Biochemist: The target is a bacterial nucleotidyltransferase family protein: MLNQQLILPHKKINSFCQKWNVVEFALFGSVLRSDFNQSSDVDVLVTFAPDSQTSLFDLAQMQIELQEIFSRPVDLVEKSSLKNPYRKSEIIESALIVFQSENQL

The starting nanobody, numbered sequentially along its chain, is: EVQLVESGGGVVQPGGSLRLSCVASRIIPSSDHMAWYRQTPGNQRDWLATILNEGLKVYADSVKGRFTVSRDNAKNTVYLQMNSLRPEDTALYYCRDDKRSYWGQGTLVTVSS

Modelled complex:
């Protein structure tokens, strides 16, 4: 487990973000740790543009698509839905950003 | 404020190698994630690689096995070793401190015969 490398399907991630108007896509949780394995879920943090009106049905479809992209269960979290300030700060500070739109301030 | 300065860009032939450097104006905490991006005209900046504070290296699949990210905290520098370069690698390359959202000015890499 020493000197681990992680390879991401970034072209598929970029296409996903373009399709759903995601302005920032990040990974957090166990995927960033040395104990990540084939049974681990992928924790994904997404940020939408301020004027976006993403429905619950959209989020469900997004999660299905991400599970296909990563070939495993995905826990999709919208950044604006994080309410606990300690959890929010910890996730944001540790998150691995792999897509960020030029429209983000 | 931290300024990041990329260097090491240039013109190389396909199959060639370059080593990019990113030097920060102030000490970057070792806990910061440092990333490399590239950009072609008319397109968004495209993420390539990140080195995390625990030494984990994460790569986009498009550069798998060709690019290696590393850091030297004593020199306050992050590197991108680029091997087996292809014409599609031609771009302006940026480093970024993800925690602080700082961008450098970029260094140009041109891969052509």
């Amino acid at each position: 487990m020493l000197n681990q490398q992680l390879i991401l399907p970034h072209k598929k991630i970029n296409s996903f973000c373009q399709k759903w108007n995601v302005v920032e896509f990040a990974l957090f949780g166990s995927v960033l740790r040395s104990d990540f394995n084939q049974s681990s879920d992928v924790d994904v943090l997404v940020t939408f543009a301020p004027d976006s009106q993403t429905s619950l049905f959209d989020l469900a479809q997004m999660q299905i698509e991400l599970q296909e992209i990563f070939s495993r269960p995905v826990d999709l979290v919208e950044k604006s839905s994080l309410k606990n300030p300690y959890r929010k700060s910890e996730i944001i500070e540790s998150a691995l950003i792999v897509f960020q739109s030029e429209n983000q301030l | 404020e931290v300024q990041l300065v990329e260097s090491g860009g240039g013109v190389v032939q396909p199959g060639g190698s370059l080593r990019l450097s990113c030097v920060a104006s102030r000490i970057i905490p070792s806990s910061d994630h440092m990333a490399w991006y590239r950009q072609t005209p008319g397109n968004q900046r495209d993420w390539l690689a990140t080195i995390l504070n625990e030494g984990l290296k994460v790569y986009a699949d498009s550069v798998k096995g060709r690019f290696t990210v590393s850091r030297d905290n004593a020199k306050n520098t992050v590197y991108l070793q680029m091997n087996s370069l292809r014409p599609e690698d031609t771009a302006l390359y940026y480093c970024r401190d993800d925690k602080r959202s700082y961008w450098g000015q970029g260094t140009l890499v041109t891969v052509s015969s």

Structural biologist: Every structure and binding outcome we discuss is computed, not measured.

Biochemist: What happens with L52P, L56M and Y59M, all in the binder's CDR2?

Structural biologist: Predicted affinity is essentially unchanged, so the starting design remains our template, the best so far. P52 gives up leucine's contact with target L32, while M56 trades L32 for target L6 and F36. M59 keeps tyrosine's packing on target Q5 and I7 and its backbone hydrogen bonds to L6 and L8. Flexible methionine seems an adequate substitute at both sites.

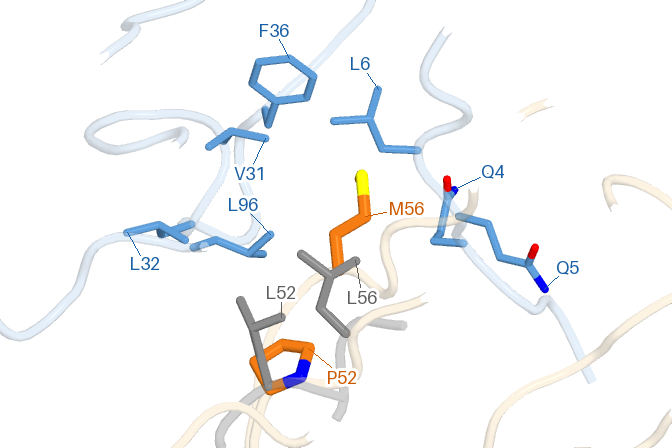
L56M and L52P near target Q4, Q5, L6, L32 and F36, with old side chains gray, new ones orange and target residues blue. In every panel, a dashed line is a polar contact in that particular model; a bond that most other predictions lack is treated as absent in the text.

Biochemist: And K57R in CDR2 with S101D in CDR3?

Structural biologist: The pair is expected to help and enters the template. R57 keeps lysine's backbone hydrogen bond to target L6 and adds one to Q4, which may extend the pairing between the chains. Position 101 has no stable contact before or after, and neither edit can be credited alone.

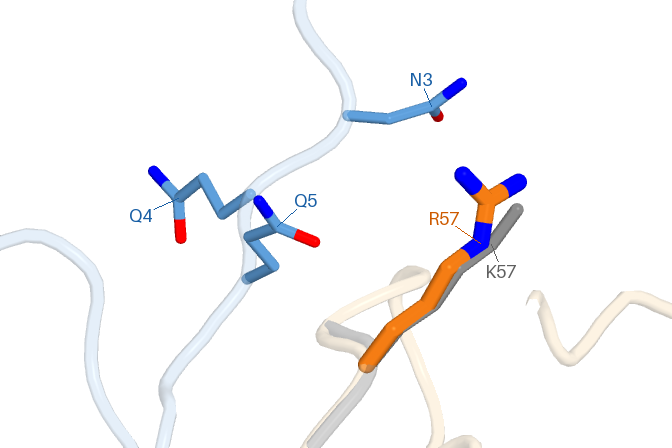
K57R beside target N3, Q4 and Q5.

Biochemist: What about L52Y and V58G?

Structural biologist: This variant is predicted to bind much more weakly, with no reliable placement on the target. In the template, L52 rests against target L32 and L96, and V58 against L6, L8 and L96. Glycine probably leaves a hole among these leucines and loosens the backbone, while tyrosine may be too bulky.

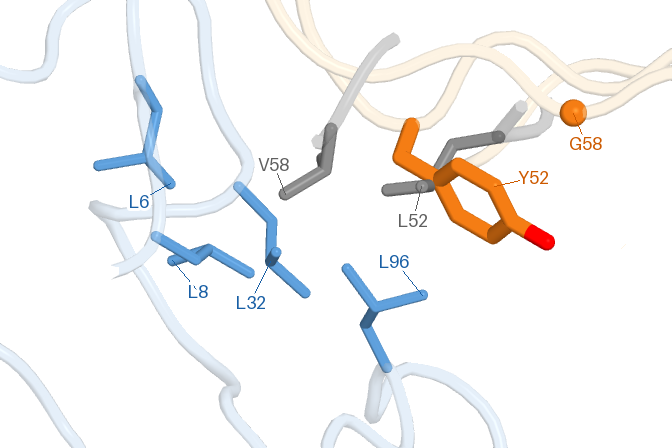
L52Y and V58G with target L6, L8, L32 and L96.

Biochemist: Suppose two acids become amides, E54N in CDR2 and D98N in CDR3.

Structural biologist: Predicted affinity increases, and both edits are carried forward. E54 had no lasting contact, whereas N54 hydrogen-bonds to the backbone of target L32. D98 only grazed target L96 and I97, whereas N98 bonds to the backbone of E93. Binder H33 loses a bond to target A95. Amides can donate hydrogen bonds to backbone carbonyls, which charged carboxylates cannot, and that may explain the gain.

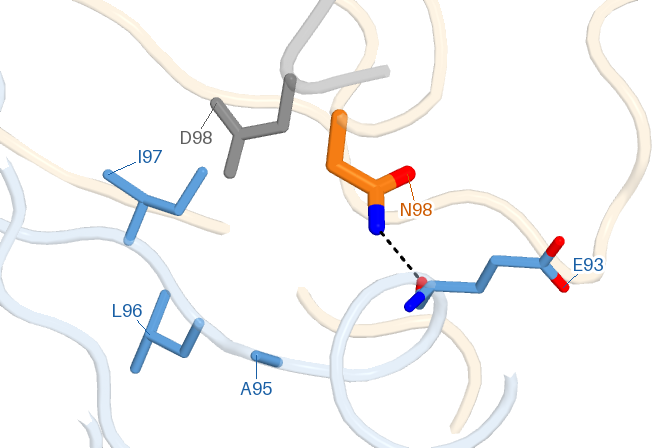
D98N near target E93, A95, L96 and I97.

Biochemist: How does the binder take L52F, L56R, R57G and D101Y?

Structural biologist: They are expected to hurt badly, and no convincing complex emerges. A ring and a charge replace the two leucines covering target L32, and glycine may slacken the backbone that pairs with target L6. Any of these could be responsible.

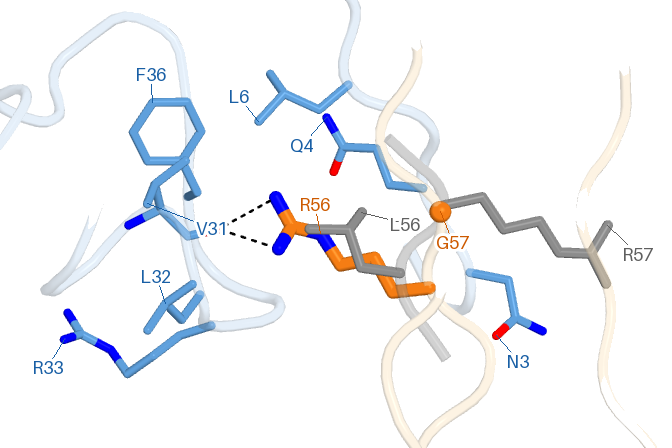
L56R and R57G near target Q4, L6, V31 and L32.

Biochemist: What do L56Y, Y59F and the CDR3 edit R96H do?

Structural biologist: Predicted affinity decreases sharply. H96 loses arginine's hydrogen bond to target Q100, perhaps for lack of reach, and binder N98 shifts from target E93 to A95 and I97. Y56 retains leucine's partners and adds target L6, and F59 keeps tyrosine's contacts. The lost Q100 bond is one suspect, but it isn't isolated.

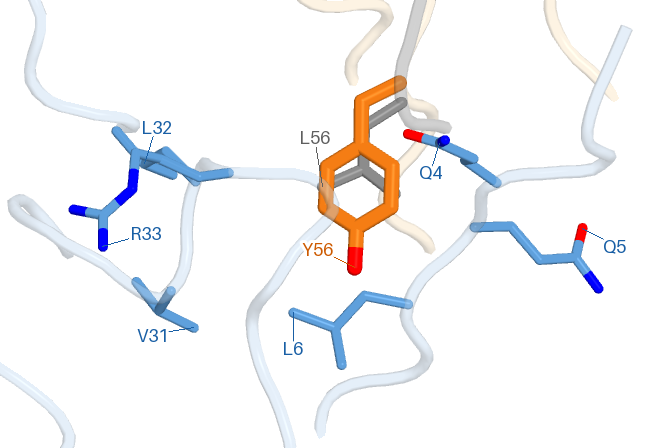
L56Y among target Q4, Q5, L6 and L32.

Biochemist: And L56Y with Y59W, leaving R96 in place?

Structural biologist: That is also expected to be a far weaker binder. Y56 touches target Q4 and Q5 but leaves L32, and binder N98 loses its bond to target E93. W59 preserves the old contacts. Tyrosine at 56 is common to both variants, so it may fit poorly even when it makes contacts.

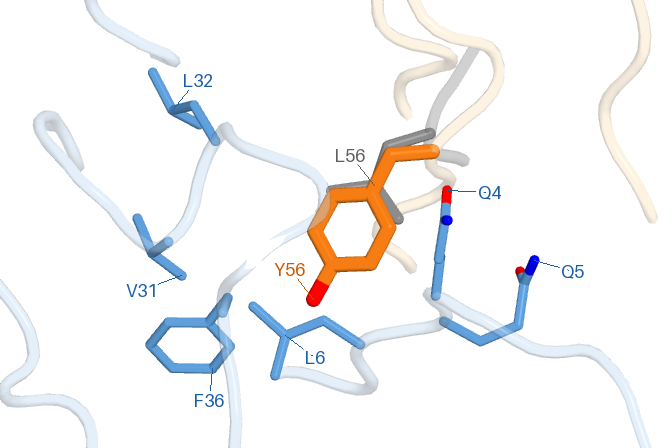
L56Y with target Q4, Q5, L32 and F36.

Biochemist: What comes of L56F, Y59R, K99D and D101N?

Structural biologist: A steep decrease in predicted affinity, with no dependable binding mode. Position 56 again receives a ring, and a charge replaces the tyrosine lying on target I7. K99D also puts an acid where lysine met target E93, which could be repulsive.

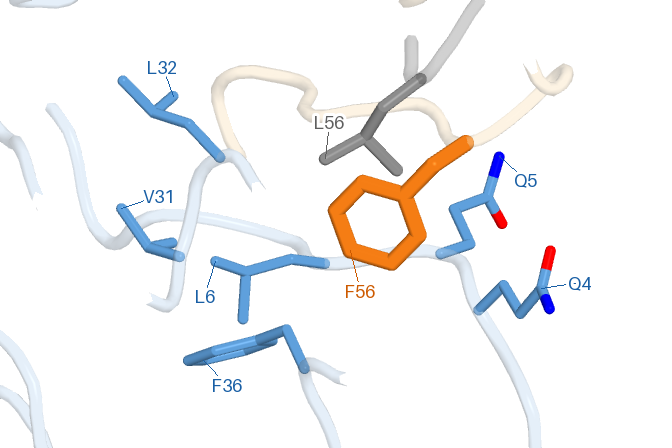
L56F near target Q4, Q5, L6 and L32.

Biochemist: How about R57M and K99R?

Structural biologist: The variant is predicted to bind about as tightly as the template, which stays. M57 bonds through its backbone to target L6, as arginine did, and also to Q4, so a positive charge seems unnecessary there. R99 lies against target E93 just as lysine did.

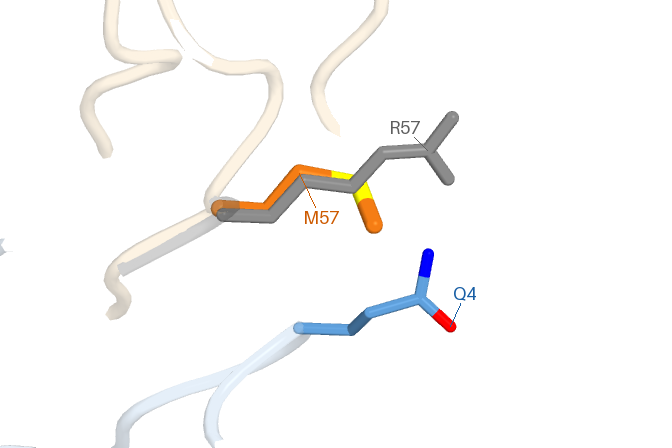
R57M beside target Q4.

Biochemist: Take T50Q and N54W in CDR2, with R96E and D101T in CDR3.

Structural biologist: Together they are expected to hurt a great deal. W54 spreads over target L32, R33, S34 and F36, and Q50 still touches target L96. But E96 loses the bond to target Q100, binder L56 comes off L32, and framework D46 loses its bond to target N14. The added tryptophan surface apparently cannot offset the disruption.

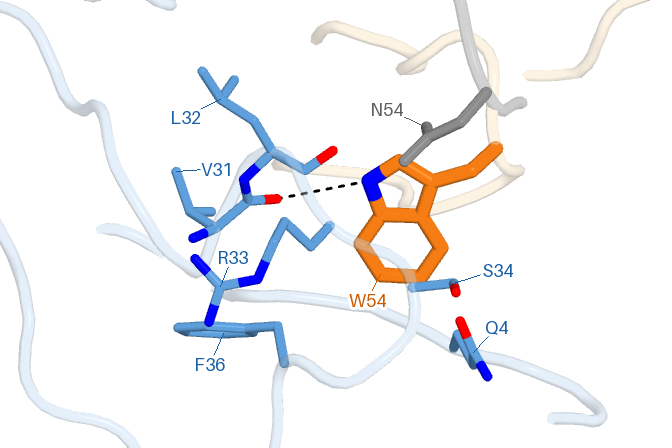
N54W against target V31, L32, R33, S34 and F36.

Biochemist: What about I28D, P29F and D32R in CDR1, along with K99R?

Structural biologist: This is predicted to bind more tightly and becomes the template. The CDR1 positions make no persistent target contact before or after, and R99 stays on target E93. Elsewhere, framework Q44 gains a bond to the backbone of target Q100, and binder N98 exchanges the backbone of E93 for those of A95 and I97. The effect may be indirect, through loop shape or charge, as the edited residues' contacts don't explain it.

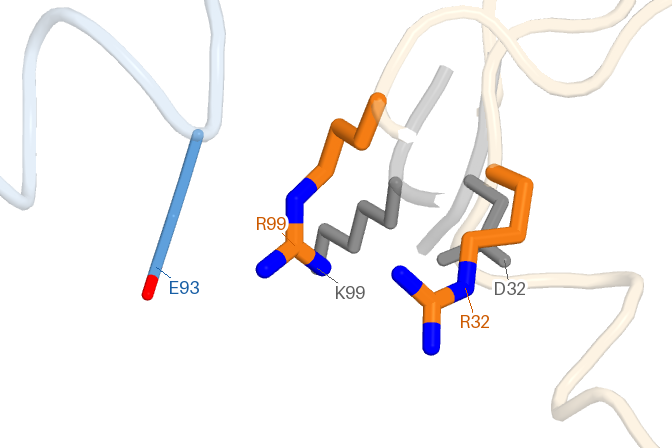
K99R and D32R, with target E93.

Biochemist: And R57Y, Y59A, R96P and R99G?

Structural biologist: Predicted affinity decreases greatly, so the template holds. Y57 pairs with target N3 and Q5 instead of L6. A59 keeps its backbone bonds but no longer covers target Q5 and I7. P96 and G99 lose target Q100 and E93, and framework Q44 and R45 lose contacts with target E102. The damage is too widespread to assign to one edit.

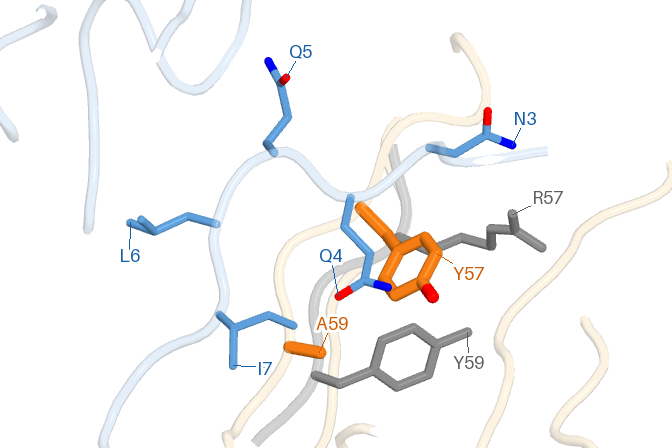
R57Y and Y59A along target N3 through I7.

Biochemist: What follows from L56A and N98Y?

Structural biologist: A much weaker binder is expected, and its position on the target is uncertain. Alanine is probably too short to replace leucine against target Q4, Q5 and L32. Tyrosine removes the amide that bonded to the backbone of target A95 and I97, and may crowd that spot.

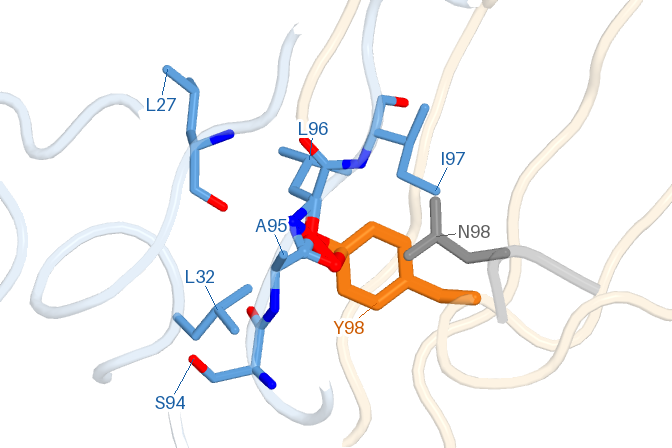
N98Y near target S94, A95, L96 and I97.

Biochemist: Consider L56V, Y59M, N98K and D101E.

Structural biologist: The set is predicted to bind far more weakly. V56 only brushes target L2 and Q4, losing Q5 and L32. K98 bonds to the backbone of target S94 and A95 but gives up I97, and framework Q44 loses its bonds to target Q100 and E102. M59 keeps tyrosine's contacts and was tolerated earlier, so I suspect 56 or 98 more.

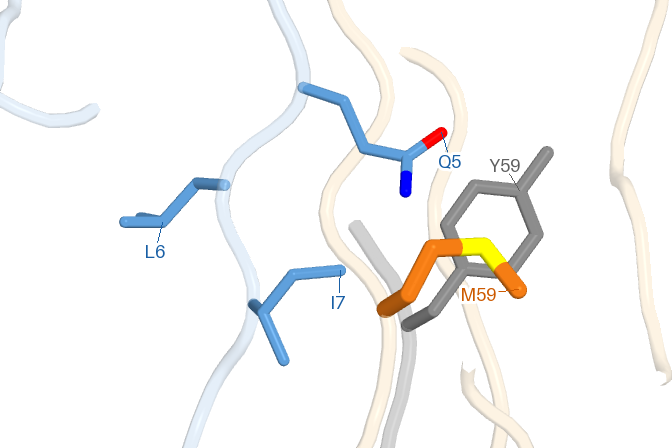
Y59M beside target Q5, L6 and I7.

Biochemist: What if L52Y is combined with R57K?

Structural biologist: Predicted affinity decreases drastically, and the binder finds no well-defined placement. Lysine at 57 paired with target L6 in the starting design, which points toward the tyrosine. Every variant with an aromatic residue at 52 has fared this way, suggesting limited room beside target L32 and L96.

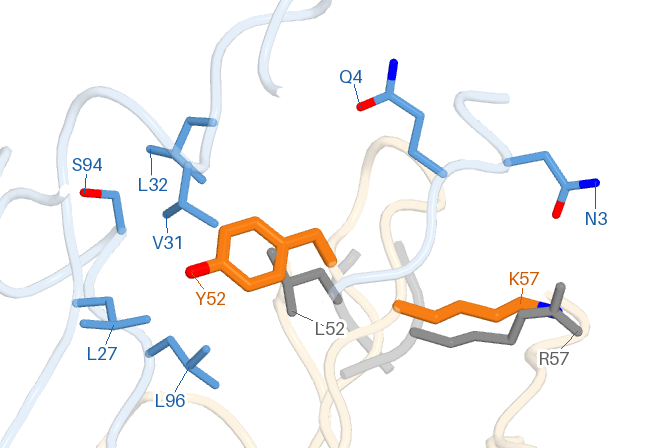
L52Y and R57K near target Q4, L32 and L96.

Biochemist: And N53S in CDR2 with N98Q?

Structural biologist: They are expected to make little difference and are not adopted. Neither residue at 53 engages the target consistently. Q98 keeps the bonds to the backbone of target A95 and I97 and adds packing on L96, so either amide seems to serve.

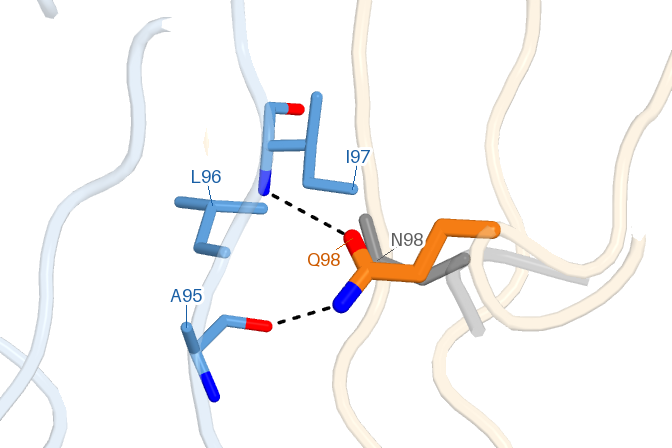
N98Q with target A95, L96 and I97.

Biochemist: What about H33Y in CDR1, with N98Q and R99K?

Structural biologist: This variant is expected to be a stronger binder, and all three edits are kept. Y33 retains histidine's hydrogen bond to the backbone of target S94 and adds packing on S94 and L96. Q98 again reaches L96, while K99 loses contact with target E93. Since N98Q and the lysine–arginine swap appeared in neutral variants, the larger ring at 33 is the likeliest contributor, though it was never tried alone.

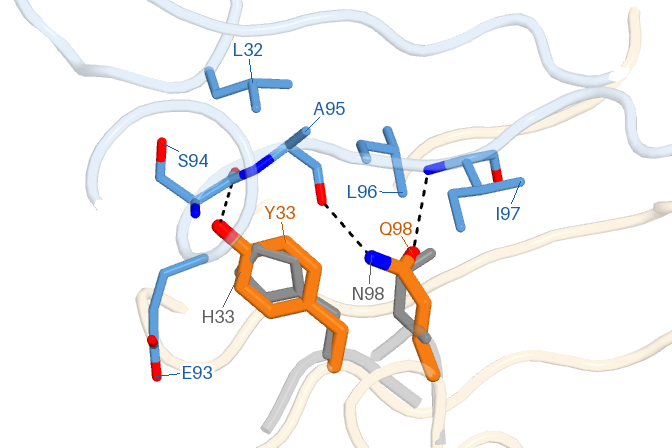
N98Q and H33Y near target S94, A95, L96 and I97.

Biochemist: Which design is best overall?

Structural biologist: That one, which is predicted to bind much more tightly than the start, with a confidently modelled interface. It carries I28D, P29F, D32R, H33Y, E54N, K57R, D98Q and S101D: EVQLVESGGGVVQPGGSLRLSCVASRIDFSSRYMAWYRQTPGNQRDWLATILNNGLRVYADSVKGRFTVSRDNAKNTVYLQMNSLRPEDTALYYCRDQKRDYWGQGTLVTVSS

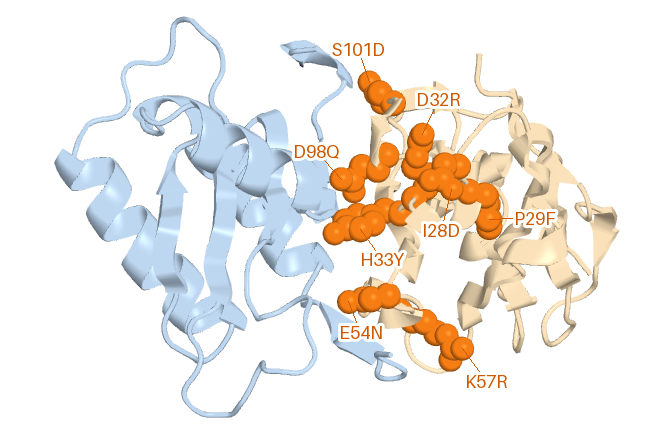
The final complex, with the target pale blue, the binder pale orange and side chains that differ from the start as orange spheres.

Biochemist: So what does this target want from a binder?

Structural biologist: The predictions favor backbone pairing between binder positions 57 to 61 and target Q4 to L8, supported by nonpolar packing. Binder L52, L56 and V58 cover the target's leucines 6, 8, 32 and 96, while Y59 lies on target I7 and framework W47 on target L8, H10 and V98. Methionine appears tolerable at 56, 57 and 59.

Around that core, they favor amides at binder 54 and 98 to bond with the target's backbone, and tyrosine at 33 against target S94 and L96. Binder R96 reaching target Q100, Q44 and R45 on target E102, and D46 on target N14 complete the interface.

They disfavor aromatic rings at binder 52 or 56, short or charged side chains at 56, glycine at 57 or 58, lysine or tyrosine at 98, and replacing R96. Those edits all came in combinations, so each warning is an inference.